Researcher: The site on this DUF4325 domain-containing protein from Colwelliaceae mixes greasy and charged side chains across helices and a loop. How does a nanobody cover the hydrophobic parts without burying polar groups unpartnered?

Target: MITYDLKDFSVTPFGRYKTDSPYSAEAFREILILKLNEAIEQEDVVTIILDNVYGLGSSFLEESFGGLVRKGYFTKDQLLSSSPRLLNFETEHDFYLEEIEEYINTART

Starting nanobody: QVQLQESGGGLVQAGGSLRLSCAASGSISSIRAMGWYRQAPGKEREFVAGINSDGSTDYADSVKGRFTISRDNDTVYLQMNSLKPEDTAVYYCAAGYTGVPDIEYLYRYWGQGTQVTVSS

Modeller: We can take that mutation by mutation, comparing each candidate with the incumbent, the best design so far. All structures and binding effects here are computed predictions, not measurements. Numbering is sequential along each chain, and mutations are always in the nanobody.

Researcher: In CDR3, Thr98 rests on the target's Tyr73 and Phe74, and Tyr105 on its Leu34. Do methionine in place of Thr98 and serine in place of Tyr105 affect binding at all?

Modeller: Yes, they greatly weaken predicted binding. No reliable pose emerges, and either added bulk or lost packing could be responsible.

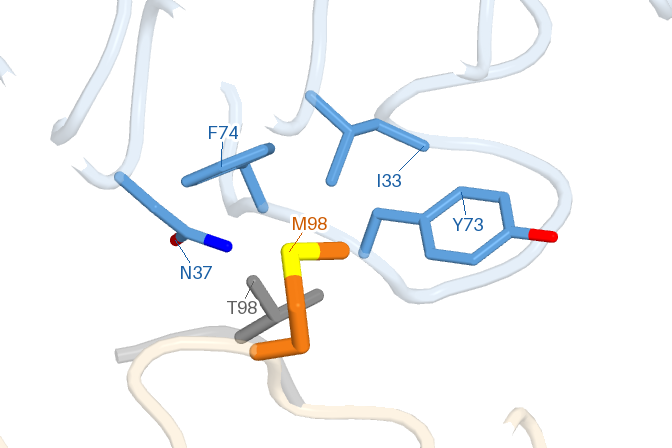
Methionine in place of Thr98 near target Tyr73 and Phe74, with old side chains gray, new ones orange and target residues blue. In every panel, a dashed line is a polar contact in that particular model; the text counts only contacts that most of the models share.

Researcher: Tyr97 lies against the target's Asn37, Ile40 and Glu41. Does valine in place of Tyr97 help or hurt?

Modeller: It is predicted to hurt. The placement becomes uncertain, perhaps because valine cannot span that helical surface as a ring does.

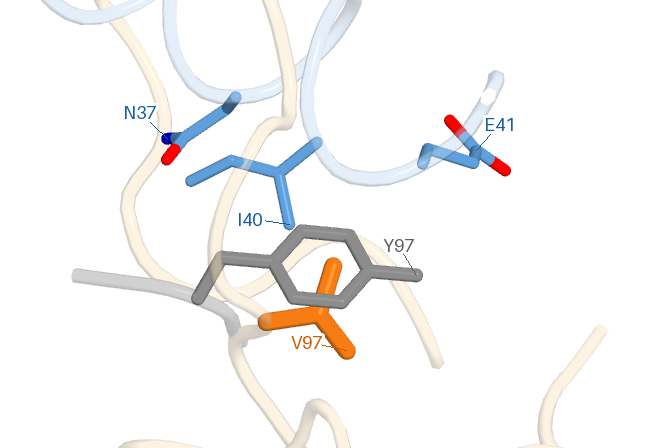
Valine in place of Tyr97, overlaid on the earlier pose beside target Asn37, Ile40 and Glu41.

Researcher: Nearby, Gly99 forms a backbone-to-backbone hydrogen bond with target Tyr73. Is alanine in place of Tyr97, with leucine in place of Gly99, likely to hurt?

Modeller: Yes, probably severely, and no dependable pose remains. Alanine removes the ring and leucine may crowd a close backbone approach, but their effects cannot be separated.

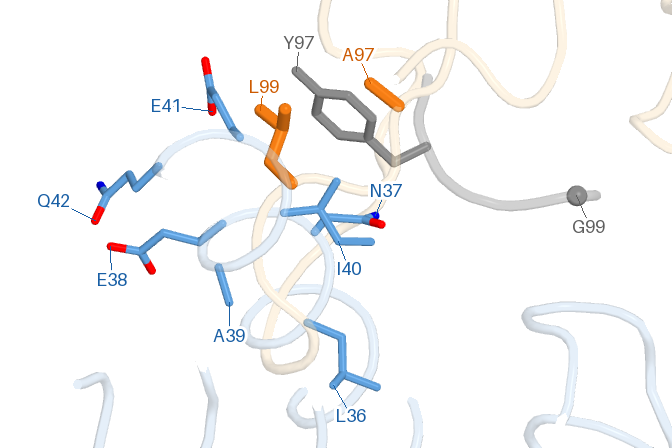
Alanine in place of Tyr97 and leucine in place of Gly99, overlaid on the earlier pose near target Asn37, Ile40 and Glu41.

Researcher: Target Glu41 takes a salt bridge from Arg108 and a hydrogen bond from Tyr109. Is binding preserved with glutamine in place of both?

Modeller: No, predicted binding is reduced, with the docking left unclear. Changing both partners of that carboxylate to neutral amides may be too costly.

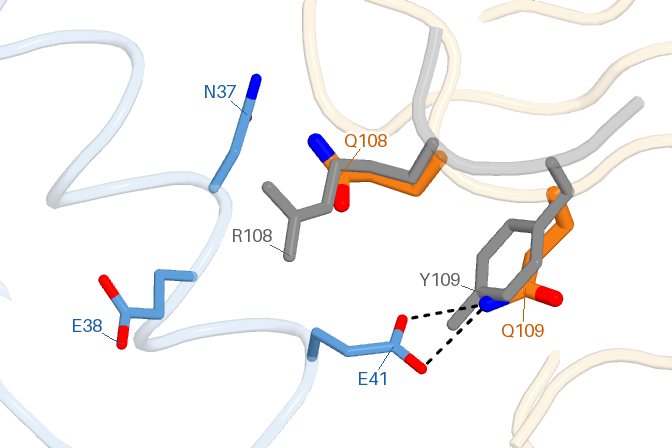
Glutamine in place of Arg108 and Tyr109, near target Asn37, Glu38 and Glu41.

Researcher: Does leucine in place of Tyr105, the residue against target Leu34, make any difference?

Modeller: Yes, modelled binding is much weaker. The nanobody finds no convincing position, which suggests that hydrophobicity alone is insufficient here. Reach or a polar tip may matter.

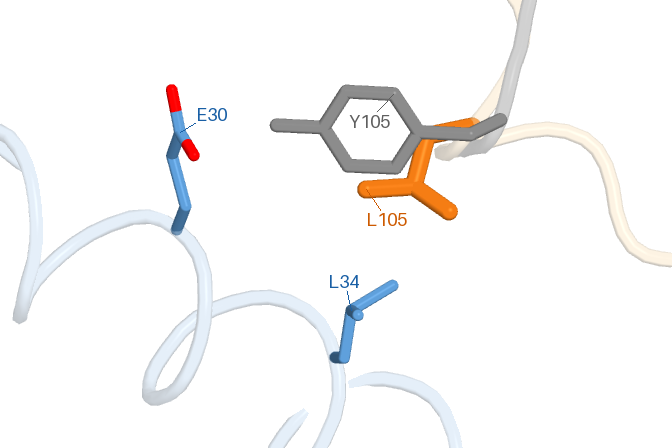
Leucine in place of Tyr105, overlaid on the earlier pose near target Glu30 and Leu34.

Researcher: In CDR1, Arg32 hydrogen-bonds to the target's Gln78 and Tyr73 backbone. Does phenylalanine in place of Arg32 help or hurt?

Modeller: It hurts badly in the prediction, leaving no trustworthy pose. A plausible reason is that the ring can supply neither hydrogen bond.

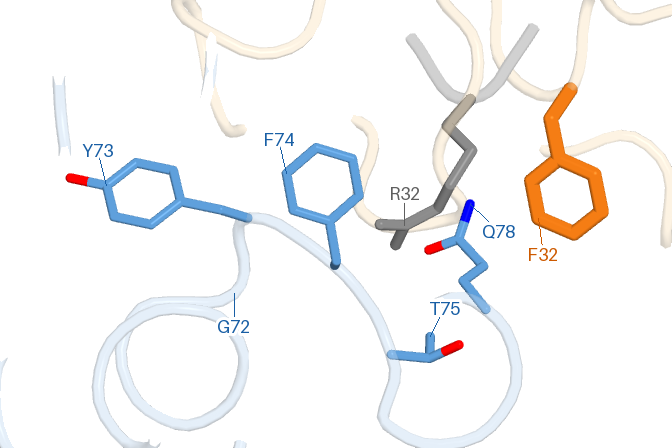
Phenylalanine in place of Arg32, near target Tyr73 and Gln78.

Researcher: Ser30 only grazes target Ile40, while Tyr105 covers Leu34. Would methionine in place of Ser30 and valine in place of Tyr105 harm the interaction?

Modeller: Yes, a large loss is predicted, and the complex is poorly defined. That echoes leucine at 105, though methionine may contribute.

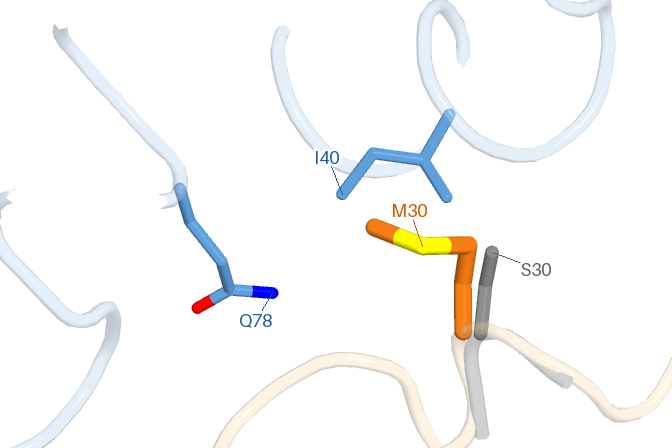
Methionine in place of Ser30, near target Ile40 and Gln78.

Researcher: Is binding preserved with asparagine in place of Arg32, the partner of target Tyr73 and Gln78?

Modeller: No, it is predicted to fall, and the pose is doubtful. Asparagine can donate hydrogen bonds, but presumably lacks arginine's reach or charge.

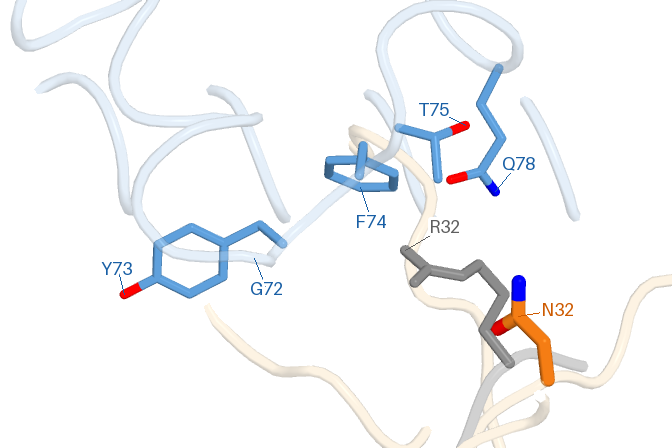
Asparagine in place of Arg32, overlaid on the earlier pose near target Tyr73 and Gln78.

Researcher: Does arginine in place of Tyr109, which hydrogen-bonds to target Glu41, do anything?

Modeller: Not really, it is predicted to be neutral, so the starting design remains the incumbent. Arg109 hardly meets Glu41. Arg108 gains packing on target Asn37 and Glu41, while Tyr97 trades its Asn37 contact for a backbone hydrogen bond to target Gln78. These shifts may cancel.

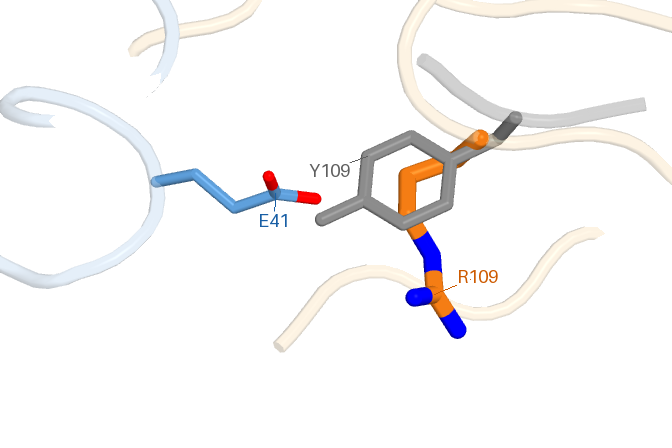
Arginine in place of Tyr109, near target Glu41.

Researcher: Val100 sits on target Tyr73. Does arginine in place of Val100 help or hurt?

Modeller: It helps predicted binding and gives a new incumbent. Arg100 packs along the target's Gly72 and Tyr73 and hydrogen-bonds to its Lys71 backbone, while Tyr97 gains the Gln78 bond. A long chain with a donor tip seems suited to this loop.

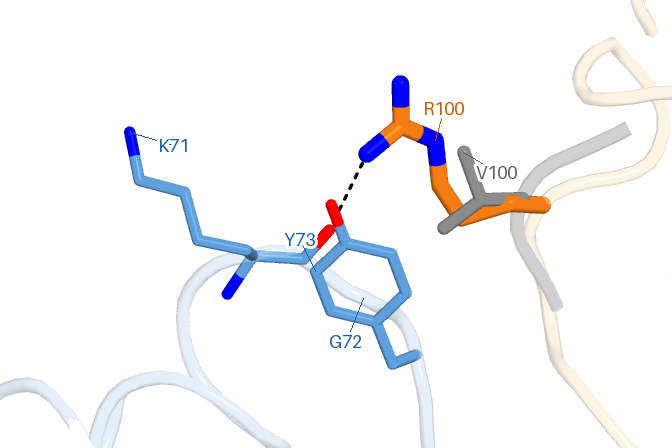
Arginine in place of Val100, near target Lys71, Gly72 and Tyr73.

Researcher: Tyr97 now contacts the target's Ile40, Glu41 and Gln78, while Tyr109 just brushes Glu41. Are glycine in place of Tyr97 and phenylalanine in place of Tyr109 likely to hurt?

Modeller: Yes, heavily, by prediction, and no pose is well supported. This fits the earlier losses with smaller residues at 97, although the second mutation is not isolated.

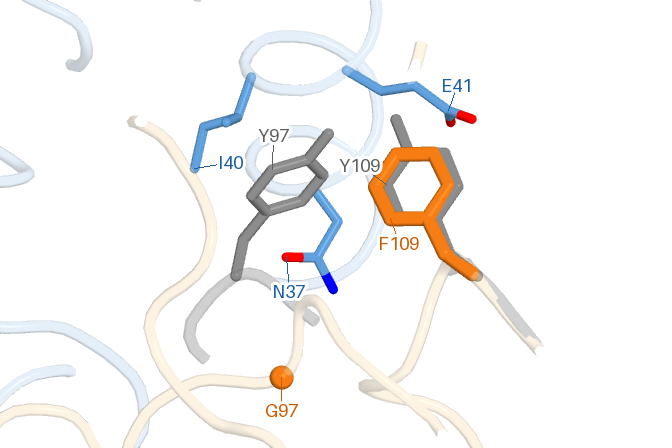
Glycine in place of Tyr97 and phenylalanine in place of Tyr109, overlaid on the earlier pose near target Ile40 and Glu41.

Researcher: Tyr105 still covers target Leu34, and Arg108 pairs with Glu41. Is binding preserved with arginine in place of Tyr105 and threonine in place of Arg108?

Modeller: Preserved and improved, according to the prediction, so both are carried forward. Arg105 forms a salt bridge with target Glu30, while Thr108 scarcely reaches Glu41. The new ion pair may outweigh the old, but neither mutation earns sole credit.

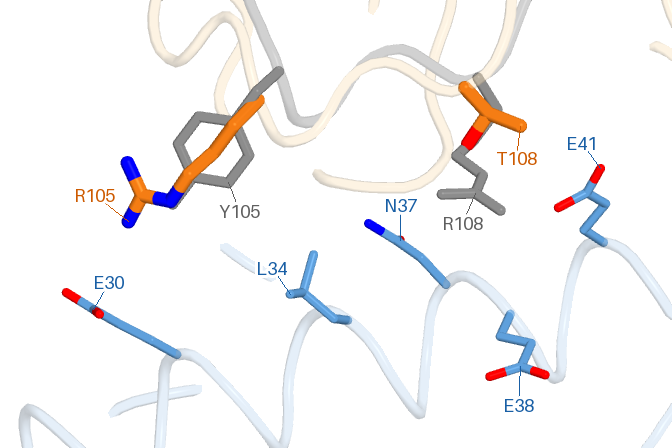
Arginine in place of Tyr105 and threonine in place of Arg108, near target Glu30, Leu34 and Glu41.

Researcher: Does valine in place of Arg100, which engages target Lys71 through Tyr73, change anything now?

Modeller: Yes, it weakens predicted binding. Valine touches only Tyr73, the nanobody's Ile103 loses contact with that ring, and the bridge from Arg105 to target Glu30 disappears. Arg100 may help seat the rest of CDR3.

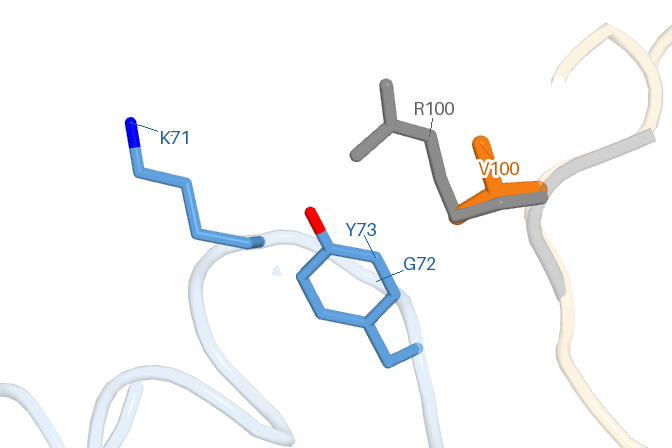
Valine in place of Arg100, near target Lys71, Gly72 and Tyr73.

Researcher: Leu106 nestles against the target's Ile33 and Tyr73, and Thr108 skims Glu41. Do valine in place of Leu106 and lysine in place of Thr108 help or hurt?

Modeller: They are predicted to hurt greatly, and the arrangement is unresolved. Arginine worked at 108 earlier, so I suspect the shortened hydrophobic side chain, without proof.

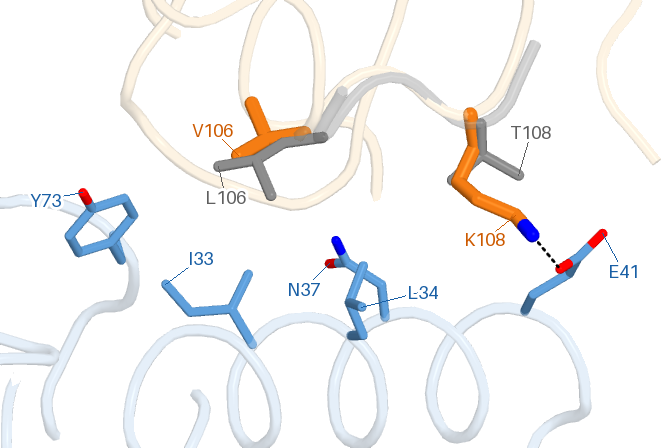
Valine in place of Leu106 and lysine in place of Thr108, near target Ile33, Glu41 and Tyr73.

Researcher: Tyr97 packs against the target's Asn37, Ile40 and Glu41, with its backbone bonded to Gln78. Is phenylalanine in place of Tyr97 likely to hurt?

Modeller: No, it is expected to help, and it joins the incumbent. The contacts are unchanged and don't explain the gain, though the hydroxyl appears dispensable.

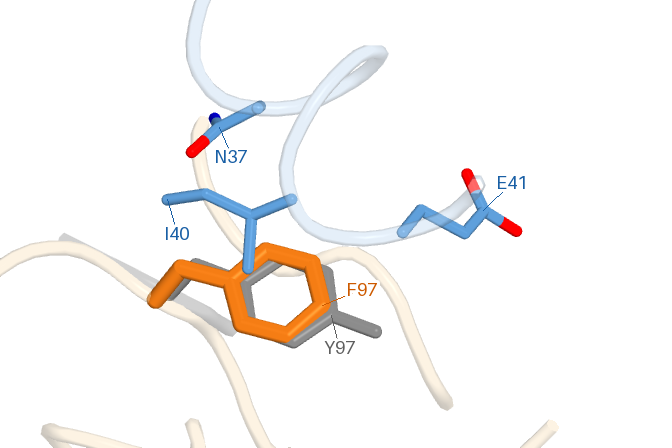
Phenylalanine in place of Tyr97, near target Asn37, Ile40 and Glu41.

Researcher: Ser56 in CDR2 has no consistent target contact, while Thr98 rests on target Tyr73 and Phe74. Is binding preserved with asparagine in place of Ser56 and serine in place of Thr98?

Modeller: Yes, and predicted to improve, so the incumbent takes both. Asn56 also lacks a lasting contact. Ser98 keeps Phe74 and hydrogen-bonds to the Tyr73 backbone. Arg100 adds a backbone bond to target Gly72, and Arg105 packs on Leu34. Leu106 exchanges Tyr73 for Asn37, which Phe97 releases. Serine may let the loops fit closer, but its effect is not isolated.

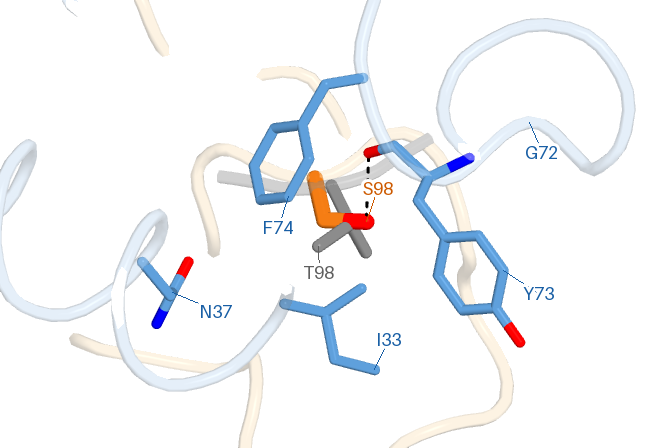
Serine in place of Thr98, near target Gly72, Tyr73 and Phe74.

Researcher: Phe97 contacts the target's Ile40, Glu41 and Gln78, and Arg100 hydrogen-bonds to its Lys71, Gly72 and Tyr73. Do tyrosine in place of Phe97 and valine in place of Arg100 affect binding?

Modeller: Yes, predicted binding drops sharply. Tyrosine keeps the same contacts, but valine only packs on Gly72 and Tyr73, losing those hydrogen bonds. Earlier single mutations suggest both reversions contribute.

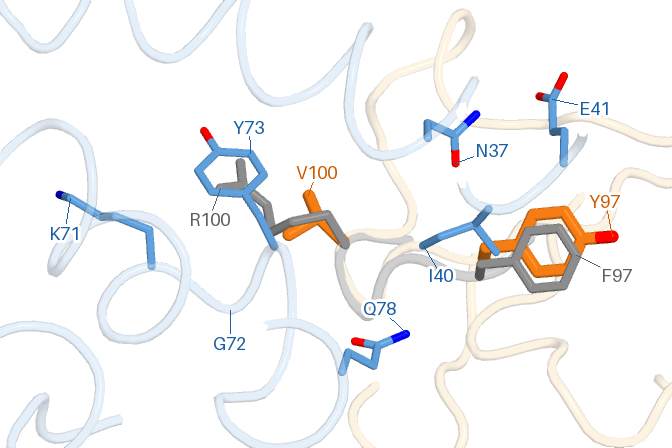
Tyrosine in place of Phe97 and valine in place of Arg100, near target Ile40, Glu41 and Lys71 through Tyr73.

Researcher: Which design is best overall?

Modeller: The one carrying Asn56, Phe97, Ser98, Arg100, Arg105 and Thr108. Its interface is confidently modelled, and its predicted binding is far better than the starting design's.

Final nanobody: QVQLQESGGGLVQAGGSLRLSCAASGSISSIRAMGWYRQAPGKEREFVAGINSDGNTDYADSVKGRFTISRDNDTVYLQMNSLKPEDTAVYYCAAGFSGRPDIERLYTYWGQGTQVTVSS

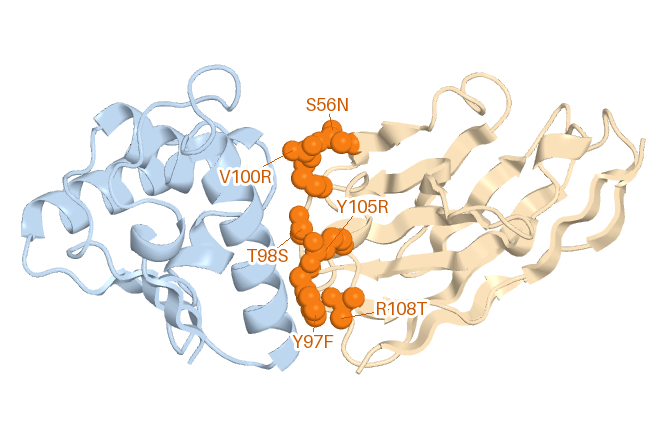
The final complex, with the target pale blue, the nanobody pale orange and mutated side chains as orange spheres.

Researcher: What does this target want from a binder?

Modeller: The predictions favor a CDR3 that hydrogen-bonds along the target's Lys71 to Tyr73 backbone, using small Ser98 and Gly99 and long Arg100, with Ile103 against Tyr73. On the helical side, they favor an aromatic ring at 97, preferably phenylalanine, over target Ile40 and Glu41, and leucine at 106 against Ile33 and Asn37.

Position 105 seems to suit a long, polar-tipped side chain over target Leu34, though Arg105's salt bridge is absent from the final model. Thr108 ends up hydrogen-bonded to target Glu41, so a positive charge there appears optional. Arg32 is worth keeping, even though it finishes only packed against target Gln78.

The predictions argue against shrinking 97, valine at 100, small or aliphatic residues at 105, and phenylalanine or asparagine at 32. Bulk at 98 or 99 and a shorter residue at 106 also look risky, but those appear only in paired mutations.